Nanobody design against a tapeworm dynein light chain

Target, dynein light chain from Eucestoda: MNRKDSGSDSDSGMKVNVRSSDMPEAQQKEAAKVIAEALSIHTKETQVAKTIKSHFDEKYGRAWHCIVGKHFAGYVTHEQNTFMHAHIGNVSVMLFKTSS

Starting nanobody: QVQLQESGGGLVQAGGSLRLSCAASGSDFGISPNGWYRQAPGKEREQVAGIASNGVTGYADSVKGRFTISRDNDTVYLQMNSLKPEDTAVYYCAALVLRAGGDIYISYYWGQGTQVTVSS

Predicted starting complex, target first:
Amino acid sequence: MNRKDSGSDSDSGMKVNVRSSDMPEAQQKEAAKVIAEALSIHTKETQVAKTIKSHFDEKYGRAWHCIVGKHFAGYVTHEQNTFMHAHIGNVSVMLFKTSS
Amino acid sequence: QVQLQESGGGLVQAGGSLRLSCAASGSDFGISPNGWYRQAPGKEREQVAGIASNGVTGYADSVKGRFTISRDNDTVYLQMNSLKPEDTAVYYCAALVLRAGGDIYISYYWGQGTQVTVSS
């Protein structure tokens, strides 16, 4: 993932476009940060997805699911207040929880 | 304003080792470094290593097996072993910061960089 701008400028940023979510606002922010971290660490989309899912499984209990790609559609059944579909850069991420 | 301070760069012979450190200073934003990047002259800055909040690490293919990222509280380290001339670059640490005034933004804060030069 490319990085821009040197220095300590706090105004440079990449917008997280939350396309659809029923997560509480605080959890959306957590998910956005976890997604951005995973993208900054891995080049393979499967490793990005695994890192995101693993964070949520560990913190909130199983079973979370994560799809990462550039272009896809999804329609899923999920637990209430656990769904987020977001774009960051050219990547789309769908994250949600089901009962284990 | 957050300031990230890299240290540990220098000149080293091929095959040698260096250990870089990065710490946040001058801010109470609670910002922790989470990655290392490098930029050689005439090239774009590239990711070298990163560490997620849950401890998962990732590495560029060119450094896997030779470099190790670690974190201790607010300090992030990069252990660089088996250095090659191709590793010559300015190394930057970065902190990923979430900003949410209405829309959600992810910003990177960068240090000033530390030069690593690997002679053949």
């Amino acid at each position: 993932m490319n990085r821009k701008d040197s220095g300590s400028d706090s105004d440079s940023g990449m917008k997280v476009n939350v396309r659809s979510s029923d997560m509480p606002e605080a959890q959306q922010k957590e998910a956005a940060k976890v997604i951005a971290e995973a993208l900054s660490i891995h080049t393979k989309e499967t490793q990005v997805a695994k890192t995101i899912k693993s964070h949520f499984d560990e913190k909130y209990g199983r079973a979370w699911h994560c799809i990462v790609g550039k272009h896809f559609a999804g329609y899923v059944t999920h637990e209430q207040n656990t769904f987020m579909h977001a774009h960051i850069g050219n990547v789309s991420v769908m994250l949600f929880k089901t009962s284990s | 304003q957050v300031q990230l301070q890299e240290s540990g760069g220098g000149l080293v012979q091929a095959g040698g080792s260096l250990r870089l450190s990065c710490a946040a200073s001058g801010s109470d934003f609670g910002i922790s470094p989470n990655g290392w990047y490098r930029q050689a002259p005439g090239k774009e800055r590239e990711q070298v290593a990163g560490i997620a909040s849950n401890g998962v690490t990732g590495y560029a293919d060119s450094v896997k097996g030779r470099f190790t990222i670690s974190r201790d509280n607010d300090t992030v380290y990069l252990q660089m072993n088996s250095l090659k001339p191709e590793d010559t670059a300015v190394y930057y640490c970065a902190a990923l910061v979430l900003r949410a005034g209405g829309d959600i933004y992810i910003s990177y804060y960068w240090g000033q960089g530390t030069q690593v030069t690997v002679s053949s």

The site centers on the target helix carrying K29, K33, A36, E37, S40 and I41, flanked by T51 and H55 on another helix and by an N-terminal loop that includes M14, K15 and V16. Initially, the nanobody's CDR3 pairs its backbone with that loop and lies against the first helix. CDR2 reaches target E37 and T51, and framework Q47 hydrogen-bonds to the backbone of target S40.

All structures and binding outcomes here are predicted by computation, and none has been measured. Each variant is built on and compared with the reference, the best design so far. Mutations are always in the nanobody, which is numbered sequentially rather than by an antibody scheme.

Variant 1. L96Y/D103Q is predicted to be severely damaging. In CDR3, Y96 gains a hydrogen bond to target E37 but gives up leucine's contact with target A36. Neutral Q103 still touches target K15, without aspartate's salt bridge. Either loss could outweigh the new bond.

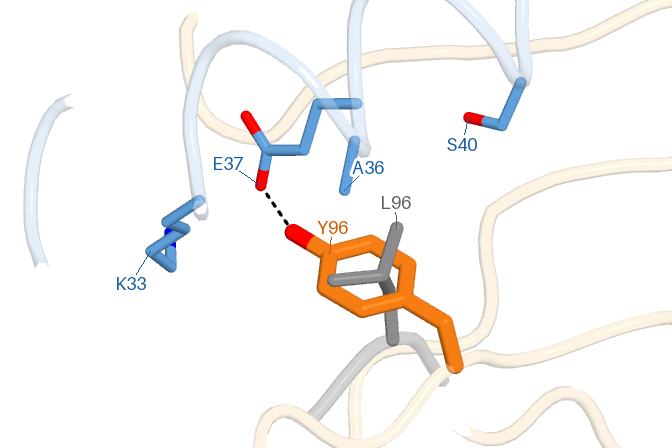
L96Y near target A36 and E37, with the old side chain gray, the new one orange and target residues blue. Throughout, dashed lines are the polar contacts of just the one model drawn; the text goes by what most predictions agree on, which may be fewer bonds.

Variant 2. Y105T/I106V is predicted to impair binding. T105 stays against target K15. V106 keeps the backbone bond to target M14 and the contact with A36, but no longer reaches V16. Both side chains shrink, probably leaving less nonpolar surface buried.

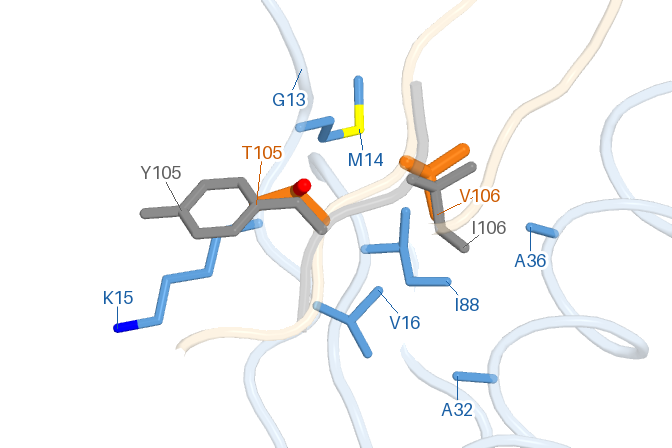
Y105T and I106V near target K15, V16 and A36.

Variant 3. L96I/Y105T is far inferior by the score. I96 retains target A36 and E37 and adds K33, while T105 moves from target K15 to G13. Y105T also appears in the milder variant 2, which casts suspicion on isoleucine's branching near the backbone, though neither mutation is isolated.

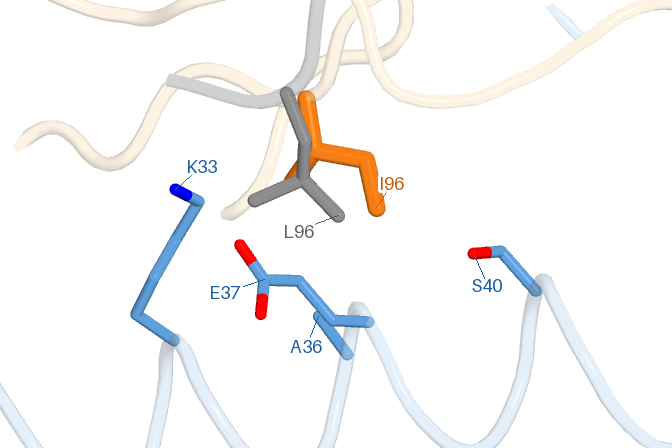
L96I near target K33, A36 and E37.

Variant 4. R99Q/I106M is predicted to diminish binding. R99 only grazes target S12, and Q99 finds no stable partner. M106 keeps the backbone bond but exchanges target V16 for K33. As with valine, losing V16 may mean a poorer fit between loop and helix.

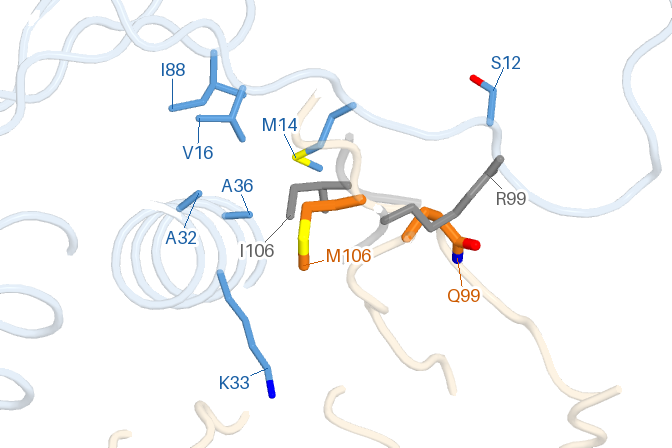
R99Q and I106M near target S12, V16 and K33.

Variant 5. N54Q/Y109T is predicted to be tolerated, with no clear gain, so the reference stays. The longer Q54 in CDR2 settles against target H55 and E58, and neighboring S53 trades a hydrogen bond to target E37 for one to H55. Neither residue at 109 engages the target consistently.

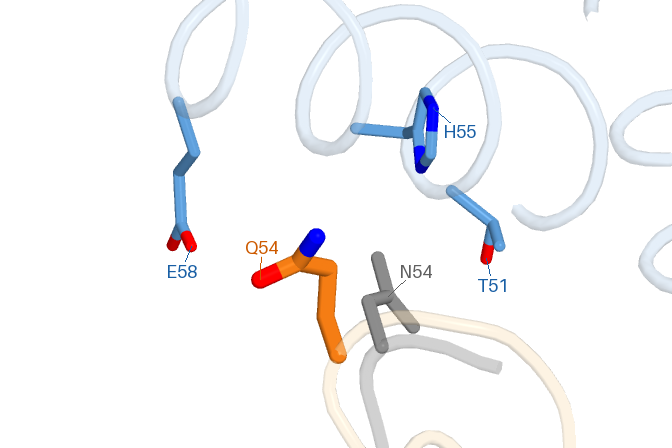
N54Q near target H55 and E58.

Variant 6. I104V/Y108F is predicted to impair binding sharply. V104 keeps both the backbone bond and the packing with target V16. F108 meets target R3 and S40, where tyrosine only brushed the helix. Nanobody L98 loses target K29, but other contacts appear, and the size of the drop is unexplained.

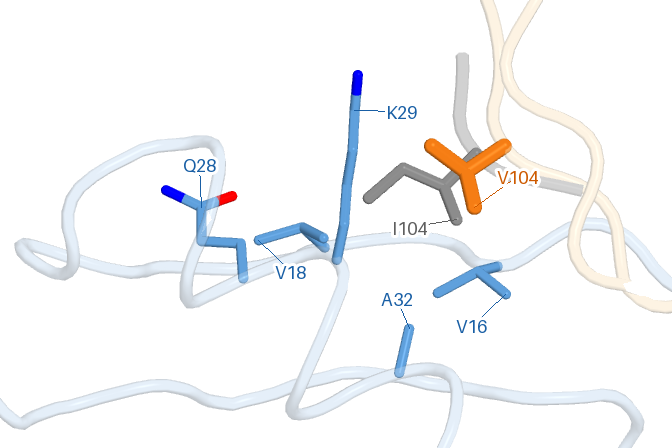
I104V near target V16 and A32.

Variant 7. For G58R/D103Y, predicted binding falls steeply. R58 in CDR2 lies against target I41, which glycine hardly reached, and Y103 touches target K15 without a salt bridge. Putting a charge beside a hydrophobic residue and removing one beside a lysine could both be costly.

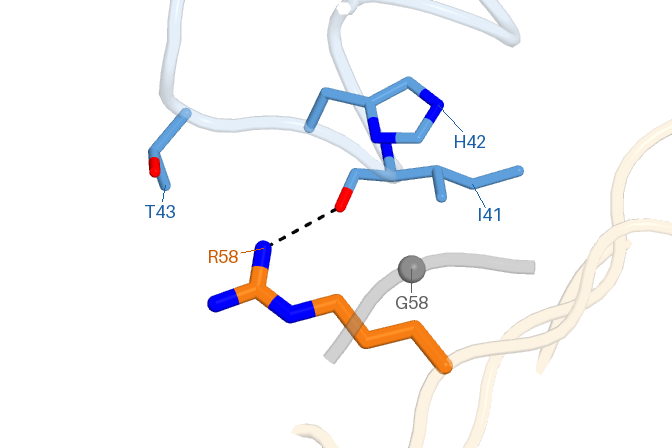
G58R near target I41 and H42.

Variant 8. V56L/I104P is predicted to be highly damaging. L56 rests on target T51 as valine did. P104 retains a backbone bond to target V16 but loses the side-chain packing, and adjacent D103 lets go of target K15. Proline's rigid ring may distort this stretch of CDR3.

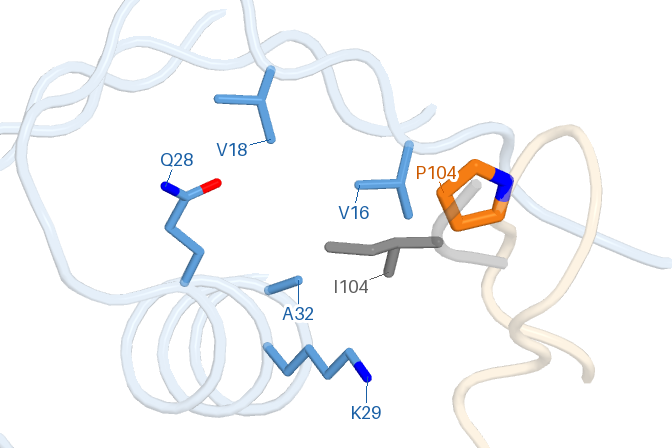
I104P near target V16 and V18.

Variant 9. A52M/D103E is predicted to improve binding and becomes the reference. Where alanine scarcely reached the target, M52 in CDR2 packs against E37, A38, I41 and T51, apparently filling space between the helices with a flexible, nonpolar chain. E103 preserves the salt bridge to target K15. Nanobody Q47 and N54 gain hydrogen bonds to the target's I41 backbone and H55, respectively. The new packing is a plausible cause, but the mutations are not tested separately.

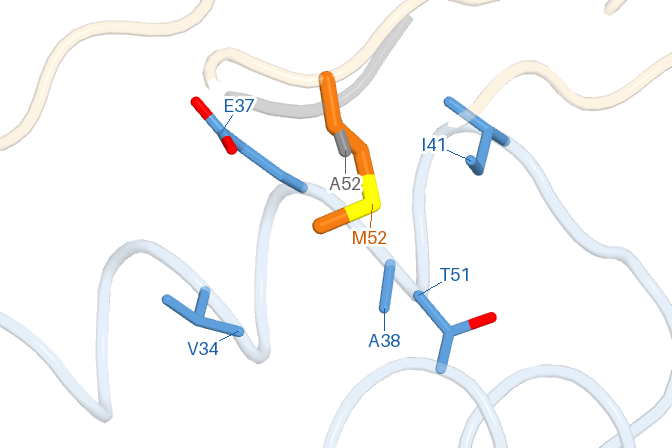
A52M among target E37, A38, I41 and T51.

Variant 10. A100F/Y105I is superior by the score, and the reference now carries both mutations alongside A52M/D103E. F100 offers target K29 a ring in place of a methyl group, which may suit the lysine's hydrocarbon stem. I105 touches target G13 as well as K15. Nanobody I106 gains target I88, while I104 loses target K29.

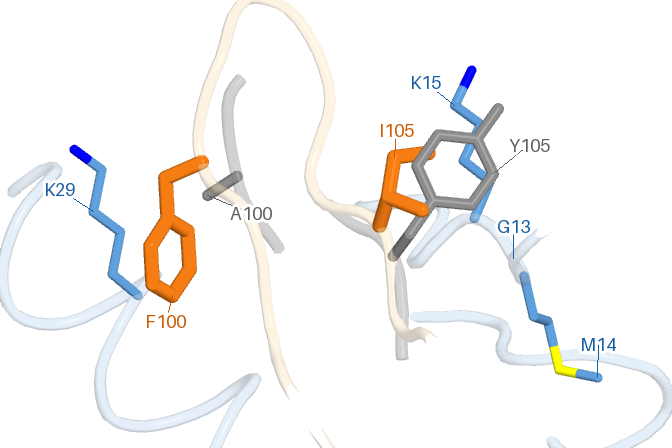
A100F and Y105I near target K29, G13 and K15.

Variant 11. G50R/Y108W is predicted to diminish binding greatly. R50 in CDR2 presses on target I41, which glycine only skimmed, and nanobody Q47 loses its bond there. W108 meets target M1, N2 and S40 but forfeits the backbone bond that Y108 makes to target D11 in the reference. The added bulk seems to displace useful contacts.

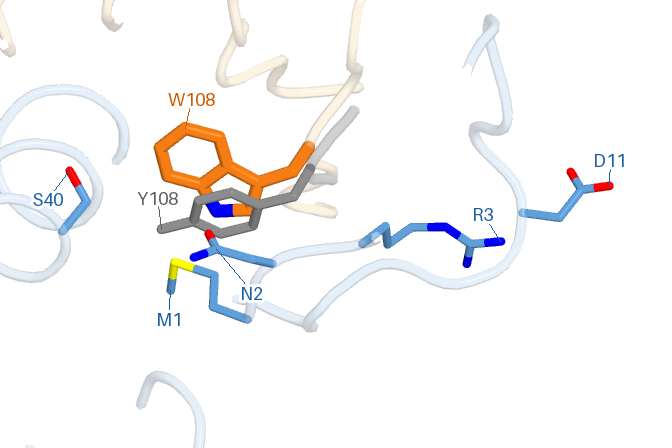
Y108W near target M1, N2, D11 and S40.

Variant 12. T57I/S107H leaves predicted binding essentially unchanged and is not kept. Position 57 remains at the fringe of target I41. H107 turns serine's glancing contacts into packing on target D11 and G13, plus a hydrogen bond to the D11 backbone. Nanobody Y109 loses target S10, perhaps offsetting the gain.

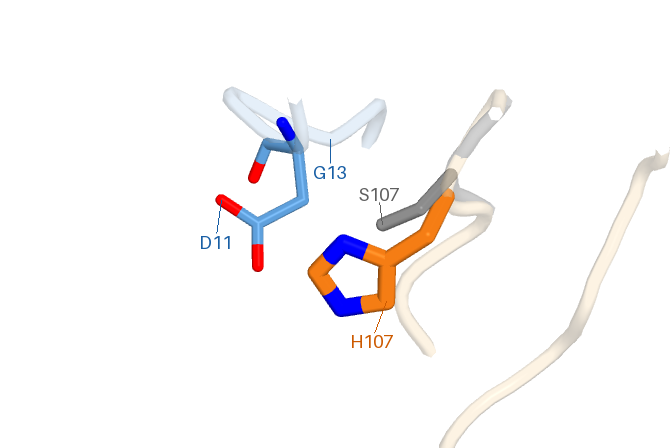
S107H near target D11 and G13.

Variant 13. N54L/Y109H scores as markedly inferior. L54 touches target H55 but cannot form asparagine's hydrogen bond, and H109 drops tyrosine's contact with target S10. Since glutamine was tolerated on an earlier reference, position 54 may prefer a polar group facing the histidine.

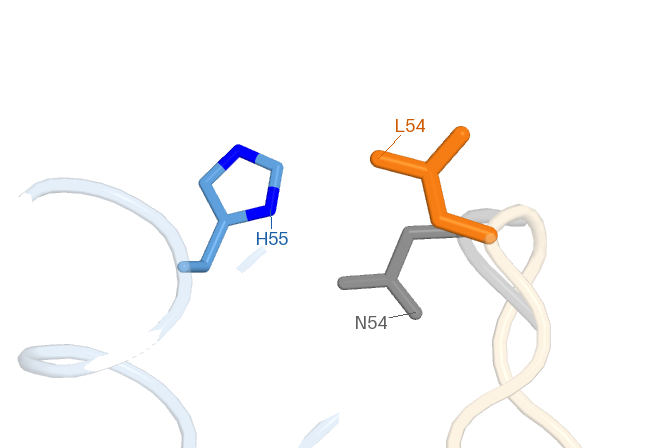
N54L beside target H55.

Variant 14. F100R/I105L is predicted to impair binding severely. R100 loses target K29, as might be expected between like charges. L105 keeps target G13 and K15 and adds M14. Nanobody L98 also leaves target A32 and K33, and I106 leaves target I88, suggesting that CDR3 sits less snugly.

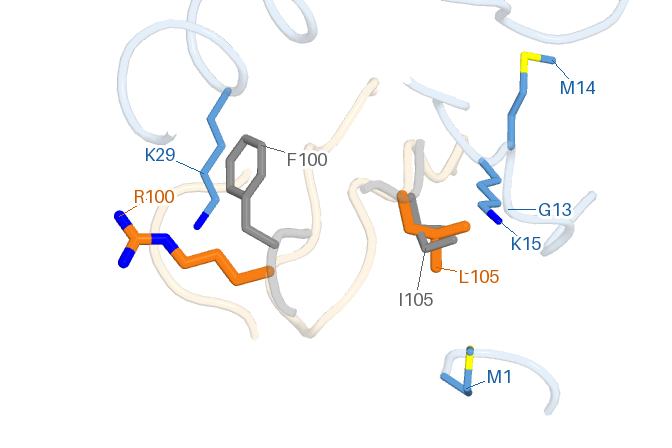
F100R and I105L near target K29, M14 and K15.

Variant 15. F100E/S107P is predicted to be very damaging. Despite its complementary charge, E100 barely reaches target K29, and P107, like serine, only skims the loop. The nanobody shifts, breaking Q47's bond to target I41 and moving L98 off target A32 and K33. Losing the ring or stiffening the backbone could be responsible.

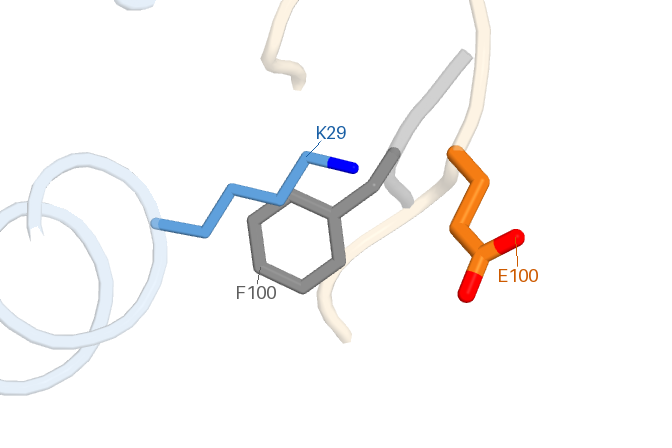
F100E near target K29.

Variant 16. With G50V/I104N, predicted binding diminishes drastically. V50 adds bulk against target I41. Polar N104 keeps the backbone bond to target V16 but loses isoleucine's packing on V16 and A32, a nonpolar patch with little to offer an amide. The pose moves, and nanobody Q47 bonds to target S40 instead of I41.

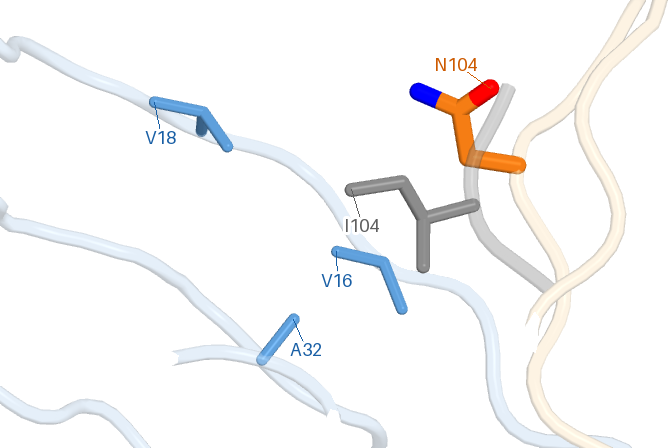
I104N near target V16 and A32.

Variant 17. F100W/Y109N is inferior by the score. W100 still lies on target K29, but N109 loses target S10, and a new salt bridge from nanobody R99 to target D11 does not compensate. The drop is milder than with either charged residue at 100, consistent with a preference for a ring, although the accompanying mutations differ.

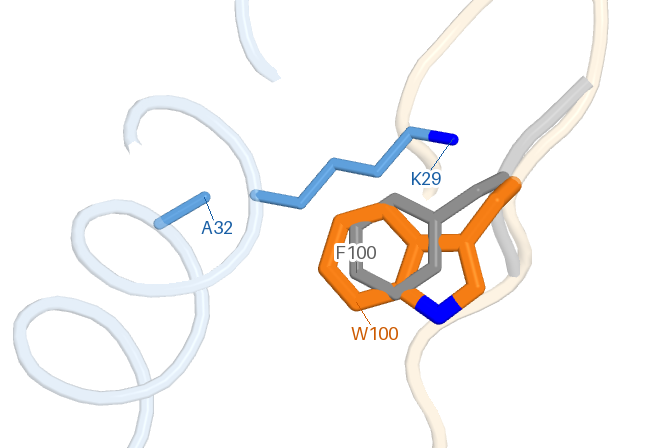
F100W near target K29 and A32.

Variant 18. G50T/S53G is predicted to impair binding heavily. T50, like glycine, hardly meets target I41. G53 keeps the backbone hydrogen bond to target E37 but lacks the hydroxyl that made a second one. The nanobody shifts, with Q47 losing its bond to target I41 and M52 losing target A38, so CDR2 may be less well anchored.

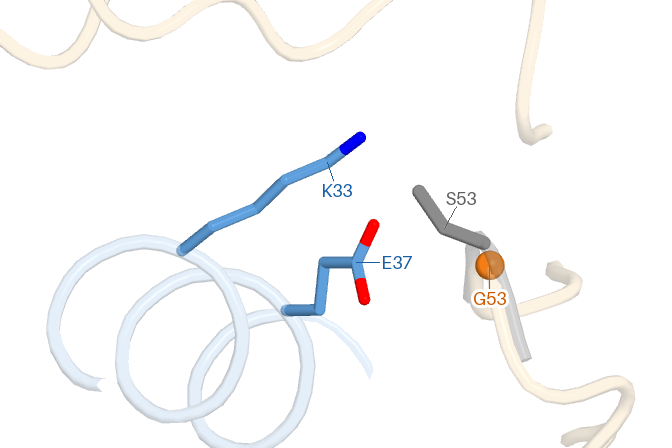
S53G near target K33 and E37.

The best design is variant 10, carrying A52M/A100F/D103E/Y105I. It is predicted to bind far better than the start, with a confidently modelled interface.

Final nanobody: QVQLQESGGGLVQAGGSLRLSCAASGSDFGISPNGWYRQAPGKEREQVAGIMSNGVTGYADSVKGRFTISRDNDTVYLQMNSLKPEDTAVYYCAALVLRFGGEIIISYYWGQGTQVTVSS

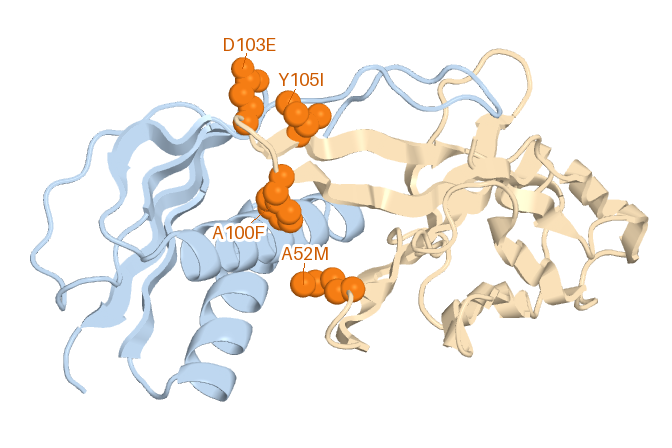
The final complex, with the target pale blue, the nanobody pale orange and the mutated side chains as orange spheres.

Because mutations come in pairs, preferences at single positions are inferences. In CDR3, the predictions favor isoleucines at 104 and 106, which pair their backbones with target V16 and M14 while their side chains cover V16, A32, A36 and I88. They also favor leucine at 96 against the helix, phenylalanine at 100 on target K29 and isoleucine at 105 along the loop. An acid at 103 is preferred beside target K15, although the final model shows only packing there, so the salt bridge is uncertain.

In and near CDR2, the predictions favor methionine at 52 between the target helices, serine at 53 bonding to target E37, a polar amide at 54 facing target H55, and Q47 on the backbone of target I41.

They disfavor replacing G50 or Y108, placing a charge at 100, shrinking I104 or making it polar, and introducing proline at 104 or 107. Extra contacts alone are a poor guide, since many variants add some and are still predicted to bind worse.